Editing a minibinder against a peptidase S24-like protein

The target, a peptidase S24-like protein or one domain of it, has this sequence: MKTLAERLTLALSDSGLKKSDIARLCSISPASVSDWFTGKSKSIKSIYLPKVAKLLGVSSTWLATGNGPMKSPNVLVTEEVCDDDDWVEIPEYKIRFAAGFEQNSTLEELASEYKAAYRRSWFQRKNINPEDCKRFKVKGDSMEPLLLDHDVVLVDCSKTEIIDGRIYAFVFGNALRVKRLYRKIDGSIVVHSENPNFEDETIKPVDTEQVQIIGEVIERSGSV

The starting minibinder has this sequence: SDLVTPHAGEVRSREELRAAMRRGLRYARVLREEGVGVDPSLSDADLPVPVEYKASPELLAELQ

Here is the predicted structure of the unmutated complex.
């Protein structure tokens, strides 16, 4: 007979979700969720059980007691096979700066083994060409709470003109940056960090030619 | 505003990726029924179900 911890571990593995997703999406303290997985708590309070079971795609009765089938009949009926043409795969890219001769740097975008598969219909509804999109990891905390360190952003590289108040991935000073941008009348670019502990920076008009706009950030995928 | 993003871990074949995509769609449908993090008015075709994964060397070779 499986314990609650064992049933949750099985359900979590089957779902493709993380423990932190349970806490975040069900509004349950991370400590309470951890106690279920370690076995310190032997039961899930009835106020949380339906949400957790539905999130993990399992029967509430099975999750709570181990009795009955792991999956309800409704879950089993709704599985469908998707054609490969229904999905697009977008790699996470890394930016590398290779030294050229005489202090010139060259920019390389290197596709990594980390990817995300997206529904093609999602892009169609947003009128975004997935072939124009790339994914980049956020570094640092300057865009908190909007973007967290290690978040991954989806960037539409066809959108390189600055529209005031939108968020862009861009290269300046041999670093990839993700910031909210504003173009002033004098041609300068204001670089705004969402984190109030960071001051705005201004790129003078003479230096704006050094800015390489990768594209506009259109979505993020959070990680814990 | 935030998407639920299932993580499939390392994926070694297109069949494993297809299975991960099916699981992701299944969970988005359940979340839509419950109104948890997914707009309940979306059709199945519009569900935003990105699945994050690491492509193994074997899968990368298959995709060339």
């Amino acid at each position: 007979m499986k314990t609650l911890a064992e049933r949750l571990t099985l359900a979590l593995s089957d779902s493709g979700l993380k423990k932190s997703d349970i806490a975040r999406l069900c509004s349950i303290s991370p400590a309470s969720v951890s106690d279920w997985f370690t076995g310190k708590s032997k039961s899930i309070k009835s106020i949380y059980l339906p949400k957790v079971a539905k999130l993990l795609g399992v029967s509430s009765t099975w999750l709570a007691t181990g009795n009955g089938p792991m999956k309800s009949p409704n879950v089993l009926v709704t599985e469908e096979v998707c054609d490969d043409d229904d999905w697009v795969e977008i790699p996470e890219y890394k930016i590398r700066f290779a030294a050229g001769f005489e202090q010139n740097s060259t920019l390389e975008e290197l596709a990594s083994e980390y990817k995300a598969a997206y529904r093609r219909s999602w892009f169609q509804r947003k009128n975004i060409n997935p072939e124009d999109c790339k994914r980049f990891k956020v570094k640092g905390d300057s865009m908190e709470p909007l973007l967290l360190d290690h978040d991954v952003v989806l960037v539409d590289c066809s959108k390189t003109e600055i529209i005031d108040g939108r968020i862009y991935a861009f290269v300046f000073g041999n670093a990839l940056r993700v910031k909210r941008l504003y173009r002033k009348i004098d041609g300068s670019i204001v670089v705004h960090s969402e984190n109030p502990n960071f001051e705005d920076e201004t790129i003078k008009p003479v230096d704006t030619e050094q800015v390489q706009i990768i594209g506009e950030v259109i979505e993020r995928s959070g990680s814990v | 505003s935030d998407l639920v993003t299932p993580h499939a871990g390392e994926v070694r074949s297109r069949e494993e990726l297809r299975a991960a995509m099916r699981r992701g769609l299944r969970y988005a449908r359940v979340l839509r029924e419950e109104g948890v993090g997914v707009d309940p008015s979306l059709s199945d075709a519009d569900l935003p179900v990105p699945v994050e994964y690491k492509a193994s060397p074997e899968l990368l070779a298959e995709l060339q």

The binder's second strand pairs with the target's strand around Lys115 and Ala117. The loop before it lies near target Arg119 and Arg125, while its first helix faces target Trp87 and several acidic residues. Every structure and every effect on binding here is computed, not measured. Each step edits the running best and is compared with it.

Q: Is Y53R, in the binder's second strand, predicted to lose affinity?

A: Yes, affinity is lost. Tyr53 hydrogen-bonds to target Glu89 and rests against target Lys115 and Ala116. Arginine keeps the backbone pairing and forms a salt bridge with Glu89, but leaves Ala116 and brings positive charge close to Lys115. A neutral ring probably suits these mixed charges better.

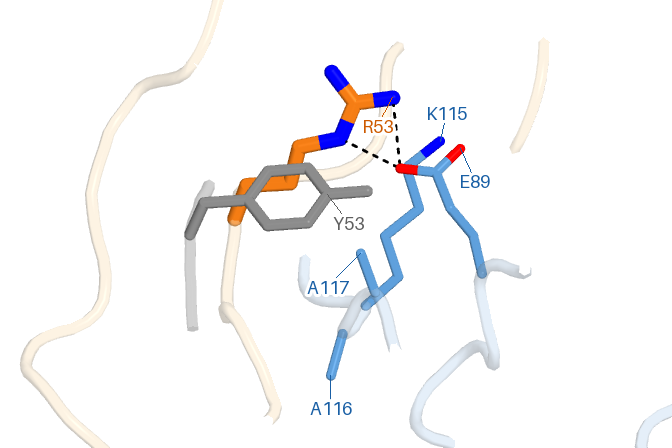
Y53R, with the old side chain gray, the new one orange, and target Glu89, Lys115, Ala116 and Ala117 blue. Here and below, any dashes link polar atoms that lie close in one sampled model; the description keeps to bonds found in a majority of the models.

Q: Does predicted binding rise after R29Y, in the first helix?

A: No, it stays flat. Arg29 makes a salt bridge with target Glu80 and a hydrogen bond to the backbone of target Thr78. Tyrosine trades both for packing against Thr78, so those polar links seem dispensable.

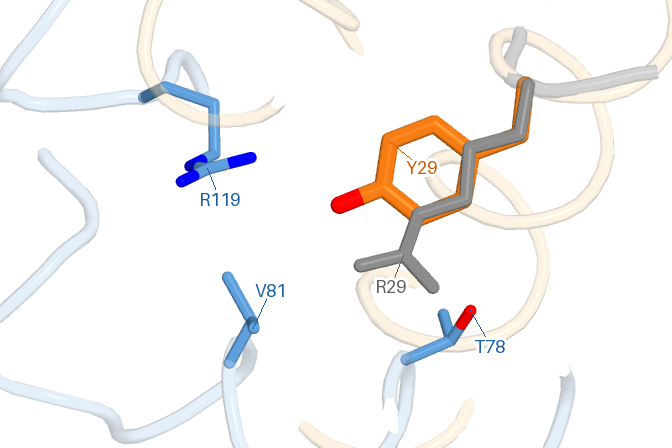
R29Y near target Thr78, Val81 and Arg119, with the old binder overlaid on the new pose.

Q: In the model, does K54A, in the second strand, tighten or loosen the complex?

A: It loosens it. Lys54 lies against target Glu113 and Tyr114, which alanine hardly reaches. The long side chain probably supplies useful packing.

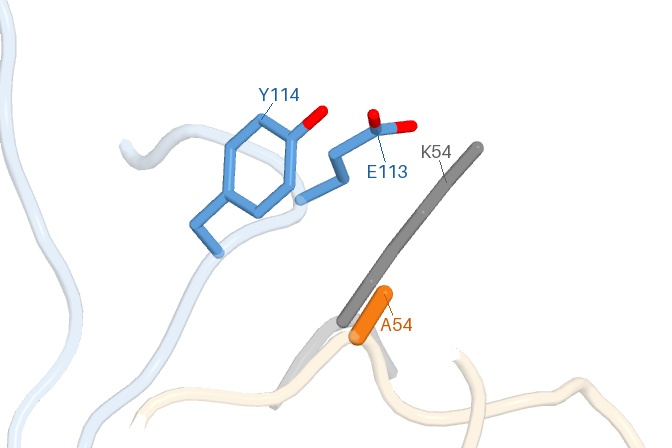
K54A beside target Glu113 and Tyr114.

Q: Does L31Q, in the first helix, raise predicted binding?

A: It does. Leu31 has no lasting contact with the target, whereas glutamine settles against target Leu25. Binder Arg26 also gains a hydrogen bond to the backbone of target Leu55, so the benefit may be partly indirect. The running best now carries L31Q.

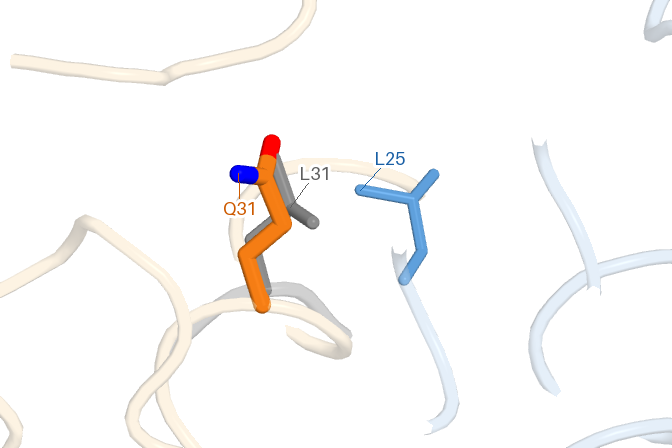
L31Q beside target Leu25, with the old binder overlaid on the new pose.

Q: Is D44S, in the loop before the second strand, expected to cost affinity?

A: Yes, it costs affinity. The backbone of Asp44 hydrogen-bonds to target Arg119, while serine holds no steady contact. Removing a negative charge near that arginine may be what hurts.

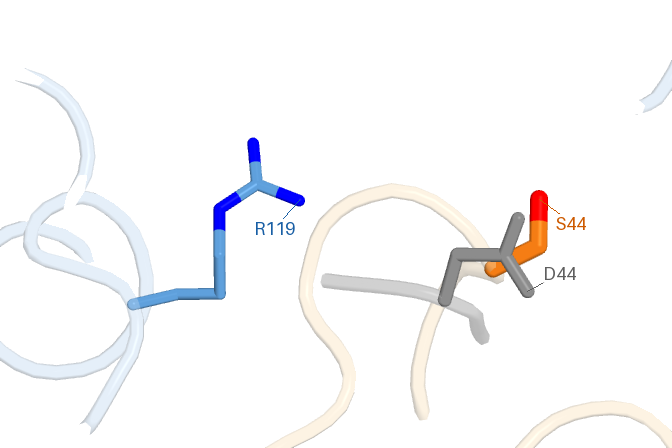
D44S near target Arg119.

Q: Does computed binding rise after A45L, in the same loop?

A: No, it holds level. Alanine and leucine both lean on target Arg125, and the extra bulk finds no new partner.

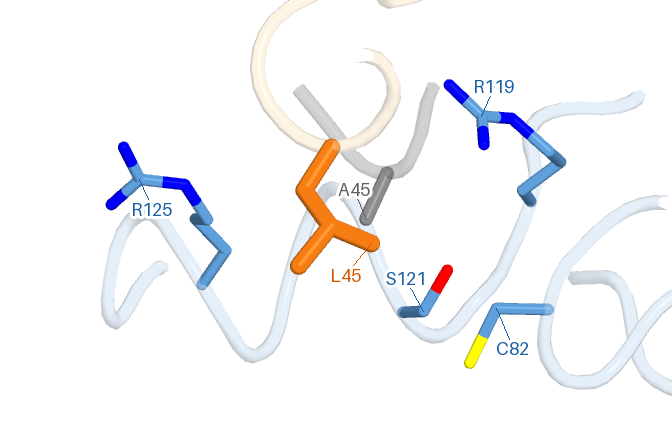
A45L among target Cys82, Arg119, Ser121 and Arg125.

Q: Does P6Y, in the first strand, tighten or loosen the modelled complex?

A: It tightens it. Pro6 makes no steady contact, and tyrosine only grazes target Leu17 and Asp21. The pose shifts, however, and binder Leu3 comes to rest on target Trp122 and Glu219. This rearrangement may matter more than the ring's own contacts. P6Y joins the running best.

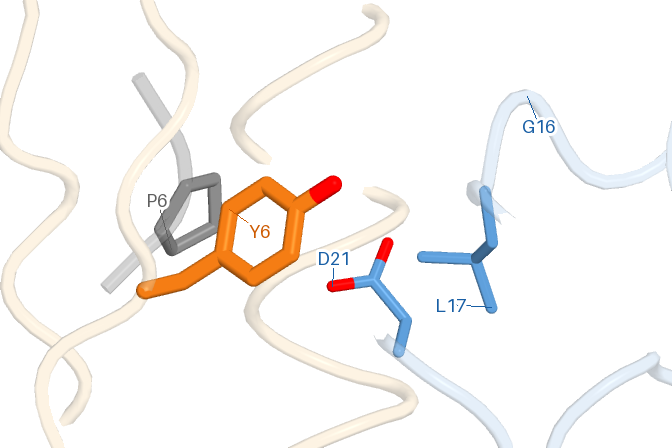
P6Y near target Gly16, Leu17 and Asp21.

Q: Does L47G, in the loop before the second strand, improve predicted binding?

A: It doesn't; it lowers it sharply. The backbone of Leu47 hydrogen-bonds to target Arg119. Glycine scarcely meets that residue, and binder Ala45 loses its own bond to it. Glycine's flexibility plausibly unsettles the loop shape that presents these backbone groups.

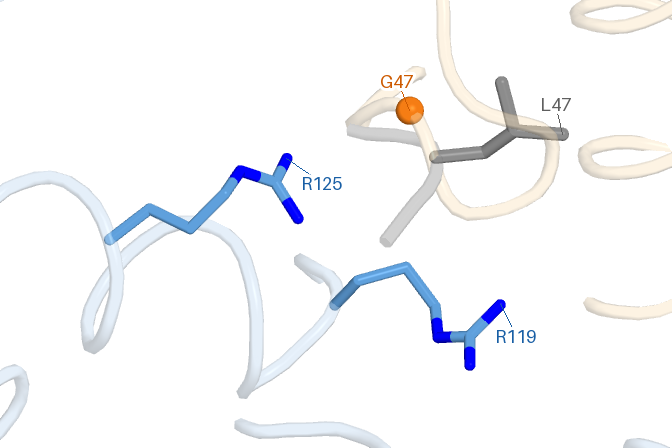
L47G near target Arg119 and Arg125.

Q: Does P50V, in the second strand, lose affinity in the model?

A: No, it gains a great deal. Proline and valine both sit against target Tyr118, so that contact does not explain the gain. Proline lacks a backbone NH and fits poorly in strands, so replacing it may help this one. Elsewhere, binder Leu3, His7 and Arg18 pick up packing on target Tyr118, Val224 and Cys82, respectively. P50V is carried forward.

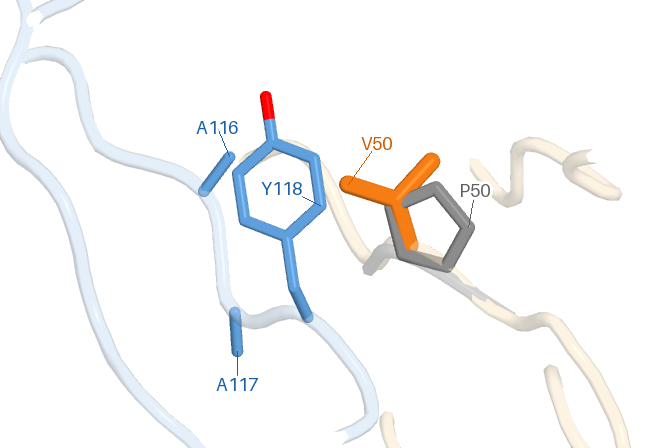
P50V beside target Ala116, Ala117 and Tyr118.

Q: Is binding predicted to rise after L63F, in the second helix?

A: No, it is about the same. Leu63 only brushes target Glu89 and Lys115. Phenylalanine presses against both, but added contact need not bring added benefit.

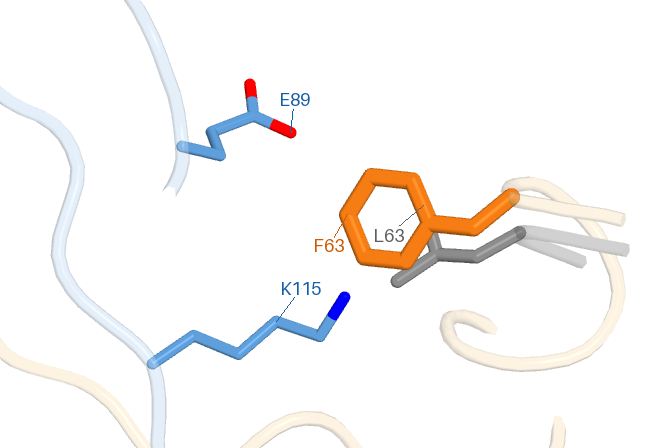
L63F beside target Glu89 and Lys115.

Q: Does A55G, just past the second strand, tighten or loosen the computed complex?

A: Neither; it is essentially unchanged. Glycine gives up alanine's packing on target Lys115 but keeps the backbone hydrogen bond with target Glu113. The methyl group appears to add little.

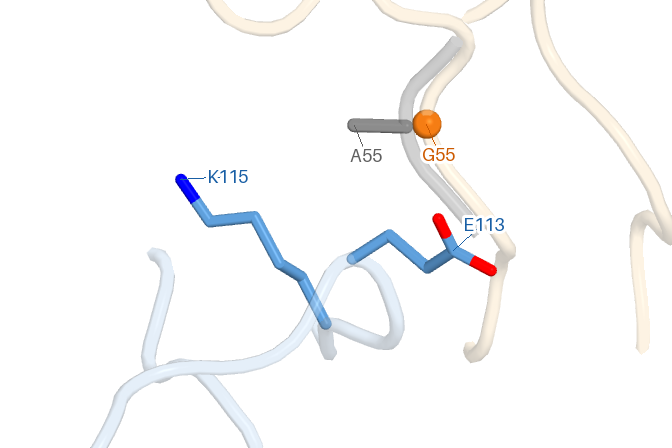
A55G beside target Glu113 and Lys115.

Q: Does the loop edit D44E raise predicted binding?

A: It doesn't; binding is flat. Glutamate loses the backbone hydrogen bond to target Arg119 and only skims that residue and target Thr78. Serine also loses the bond, yet fares worse, which suggests that the charge matters more. The two edits are made on different running bests, so the comparison is imperfect.

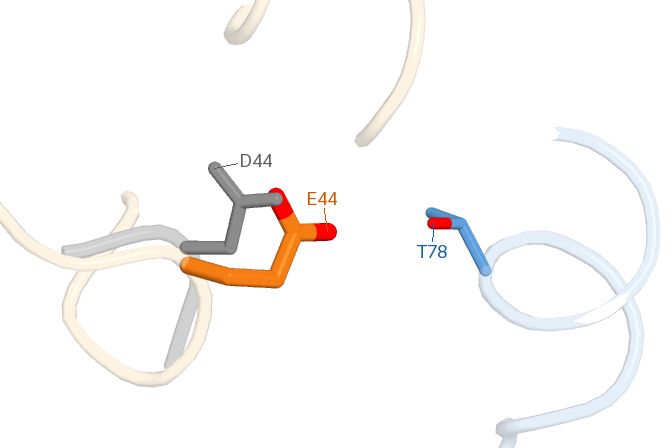
D44E near target Thr78.

Q: Is V50K, in the second strand, predicted to give up affinity?

A: No, affinity is preserved. Lysine keeps valine's contact with target Tyr118 and adds packing on target Ala116, a salt bridge with Glu219 and a hydrogen bond to Ser221, all for no net gain. That two such different residues do equally well suggests the earlier improvement comes from removing proline.

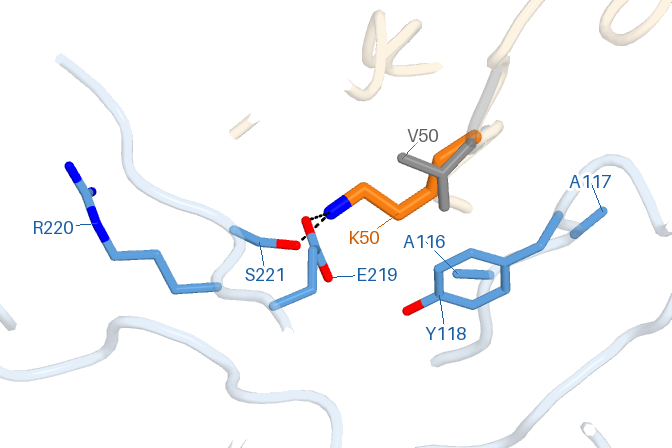
V50K among target Ala116, Tyr118, Glu219 and Ser221.

Q: Does modelled binding rise after R22K, in the first helix?

A: No, it stays level. Both side chains lie against target Cys82, and lysine also reaches target Glu80. Either long, positive residue seems to serve.

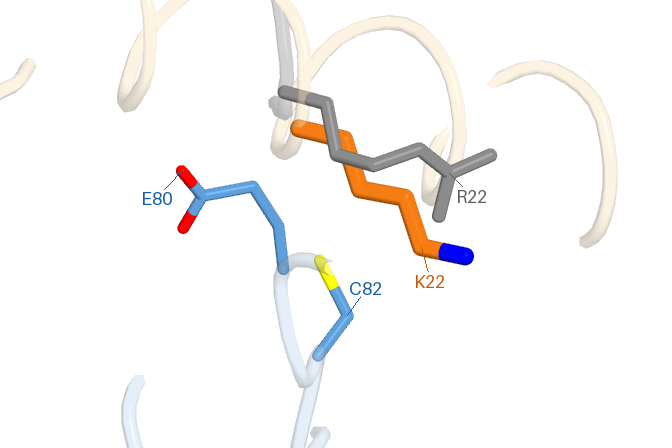
R22K beside target Glu80 and Cys82.

Q: In the model, does the loop edit D46E tighten or loosen the complex?

A: Neither, to any clear extent. The longer glutamate loses aspartate's salt bridge with target Arg125 but retains the backbone hydrogen bond to it. The bridge itself looks optional.

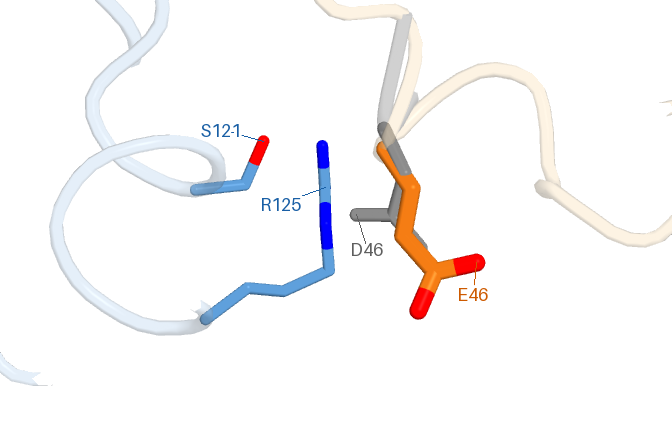
D46E near target Ser121 and Arg125.

Q: Does E34D, in the first helix, strengthen predicted binding?

A: It doesn't; binding is about the same. Glu34 forms a salt bridge with target Arg24, whereas the shorter aspartate rests against target Lys51. An exposed charge pair may be worth little when water competes for both partners.

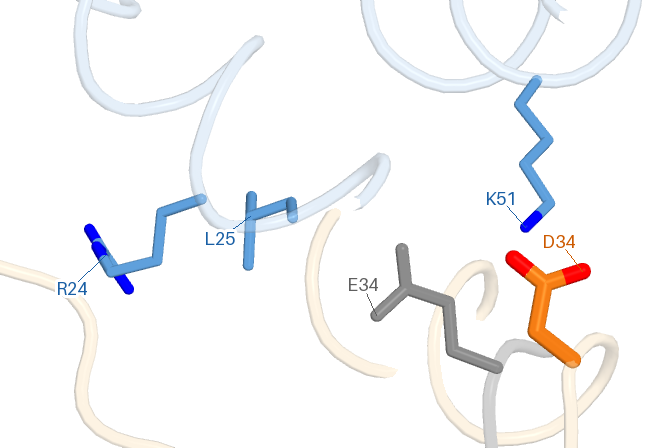
E34D near target Arg24, Leu25 and Lys51.

Q: Is K54R, in the second strand, expected to lose affinity?

A: No, affinity holds. Arginine lies against target Glu113 and Tyr114 as lysine does. Together with the alanine result, this points to a need for a long side chain, possibly a positive one.

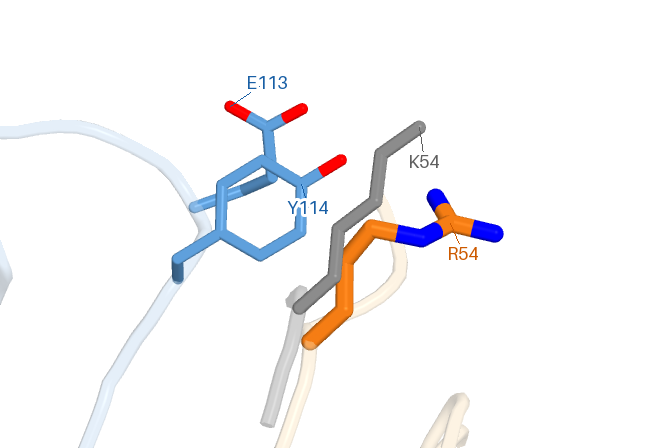
K54R beside target Glu113 and Tyr114.

The overall best carries L31Q, P6Y and P50V. It is predicted to bind far better than the start, with a confidently modelled interface, and has this sequence: SDLVTYHAGEVRSREELRAAMRRGLRYARVQREEGVGVDPSLSDADLPVVVEYKASPELLAELQ

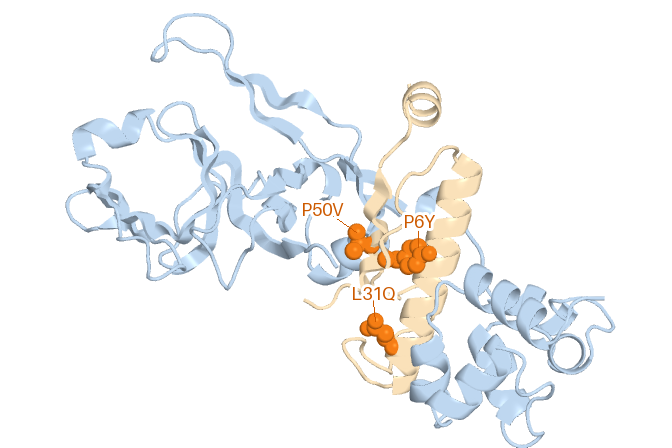
The whole final complex, with the target pale blue, the binder pale orange and the side chains that differ from the start as orange spheres.

What does this target want from a binder? The predictions favor a strand that pairs through the backbone of binder positions 49, 51, 53 and 55 with target Arg119, Ala117, Lys115 and Glu113. Along it, they favor valine or lysine over proline at 50, tyrosine over arginine at 53, and lysine or arginine over alanine at 54. In the preceding loop, whose backbone holds target Arg119 and Arg125, they favor an acidic residue over serine at 44 and leucine over glycine at 47.

Glutamine at 31 and tyrosine at 6 are also favored, though perhaps indirectly, since neither keeps a steady target contact in the final model. Binder Leu3 covers target Tyr118 and Trp122, and binder Met21 and Leu25 cover target Trp87, but these positions go untested. The edits tried at binder positions 22, 29, 34, 45, 46, 55 and 63 make little predicted difference. Above all, the predictions favor keeping proline out of position 50 and glycine out of position 47.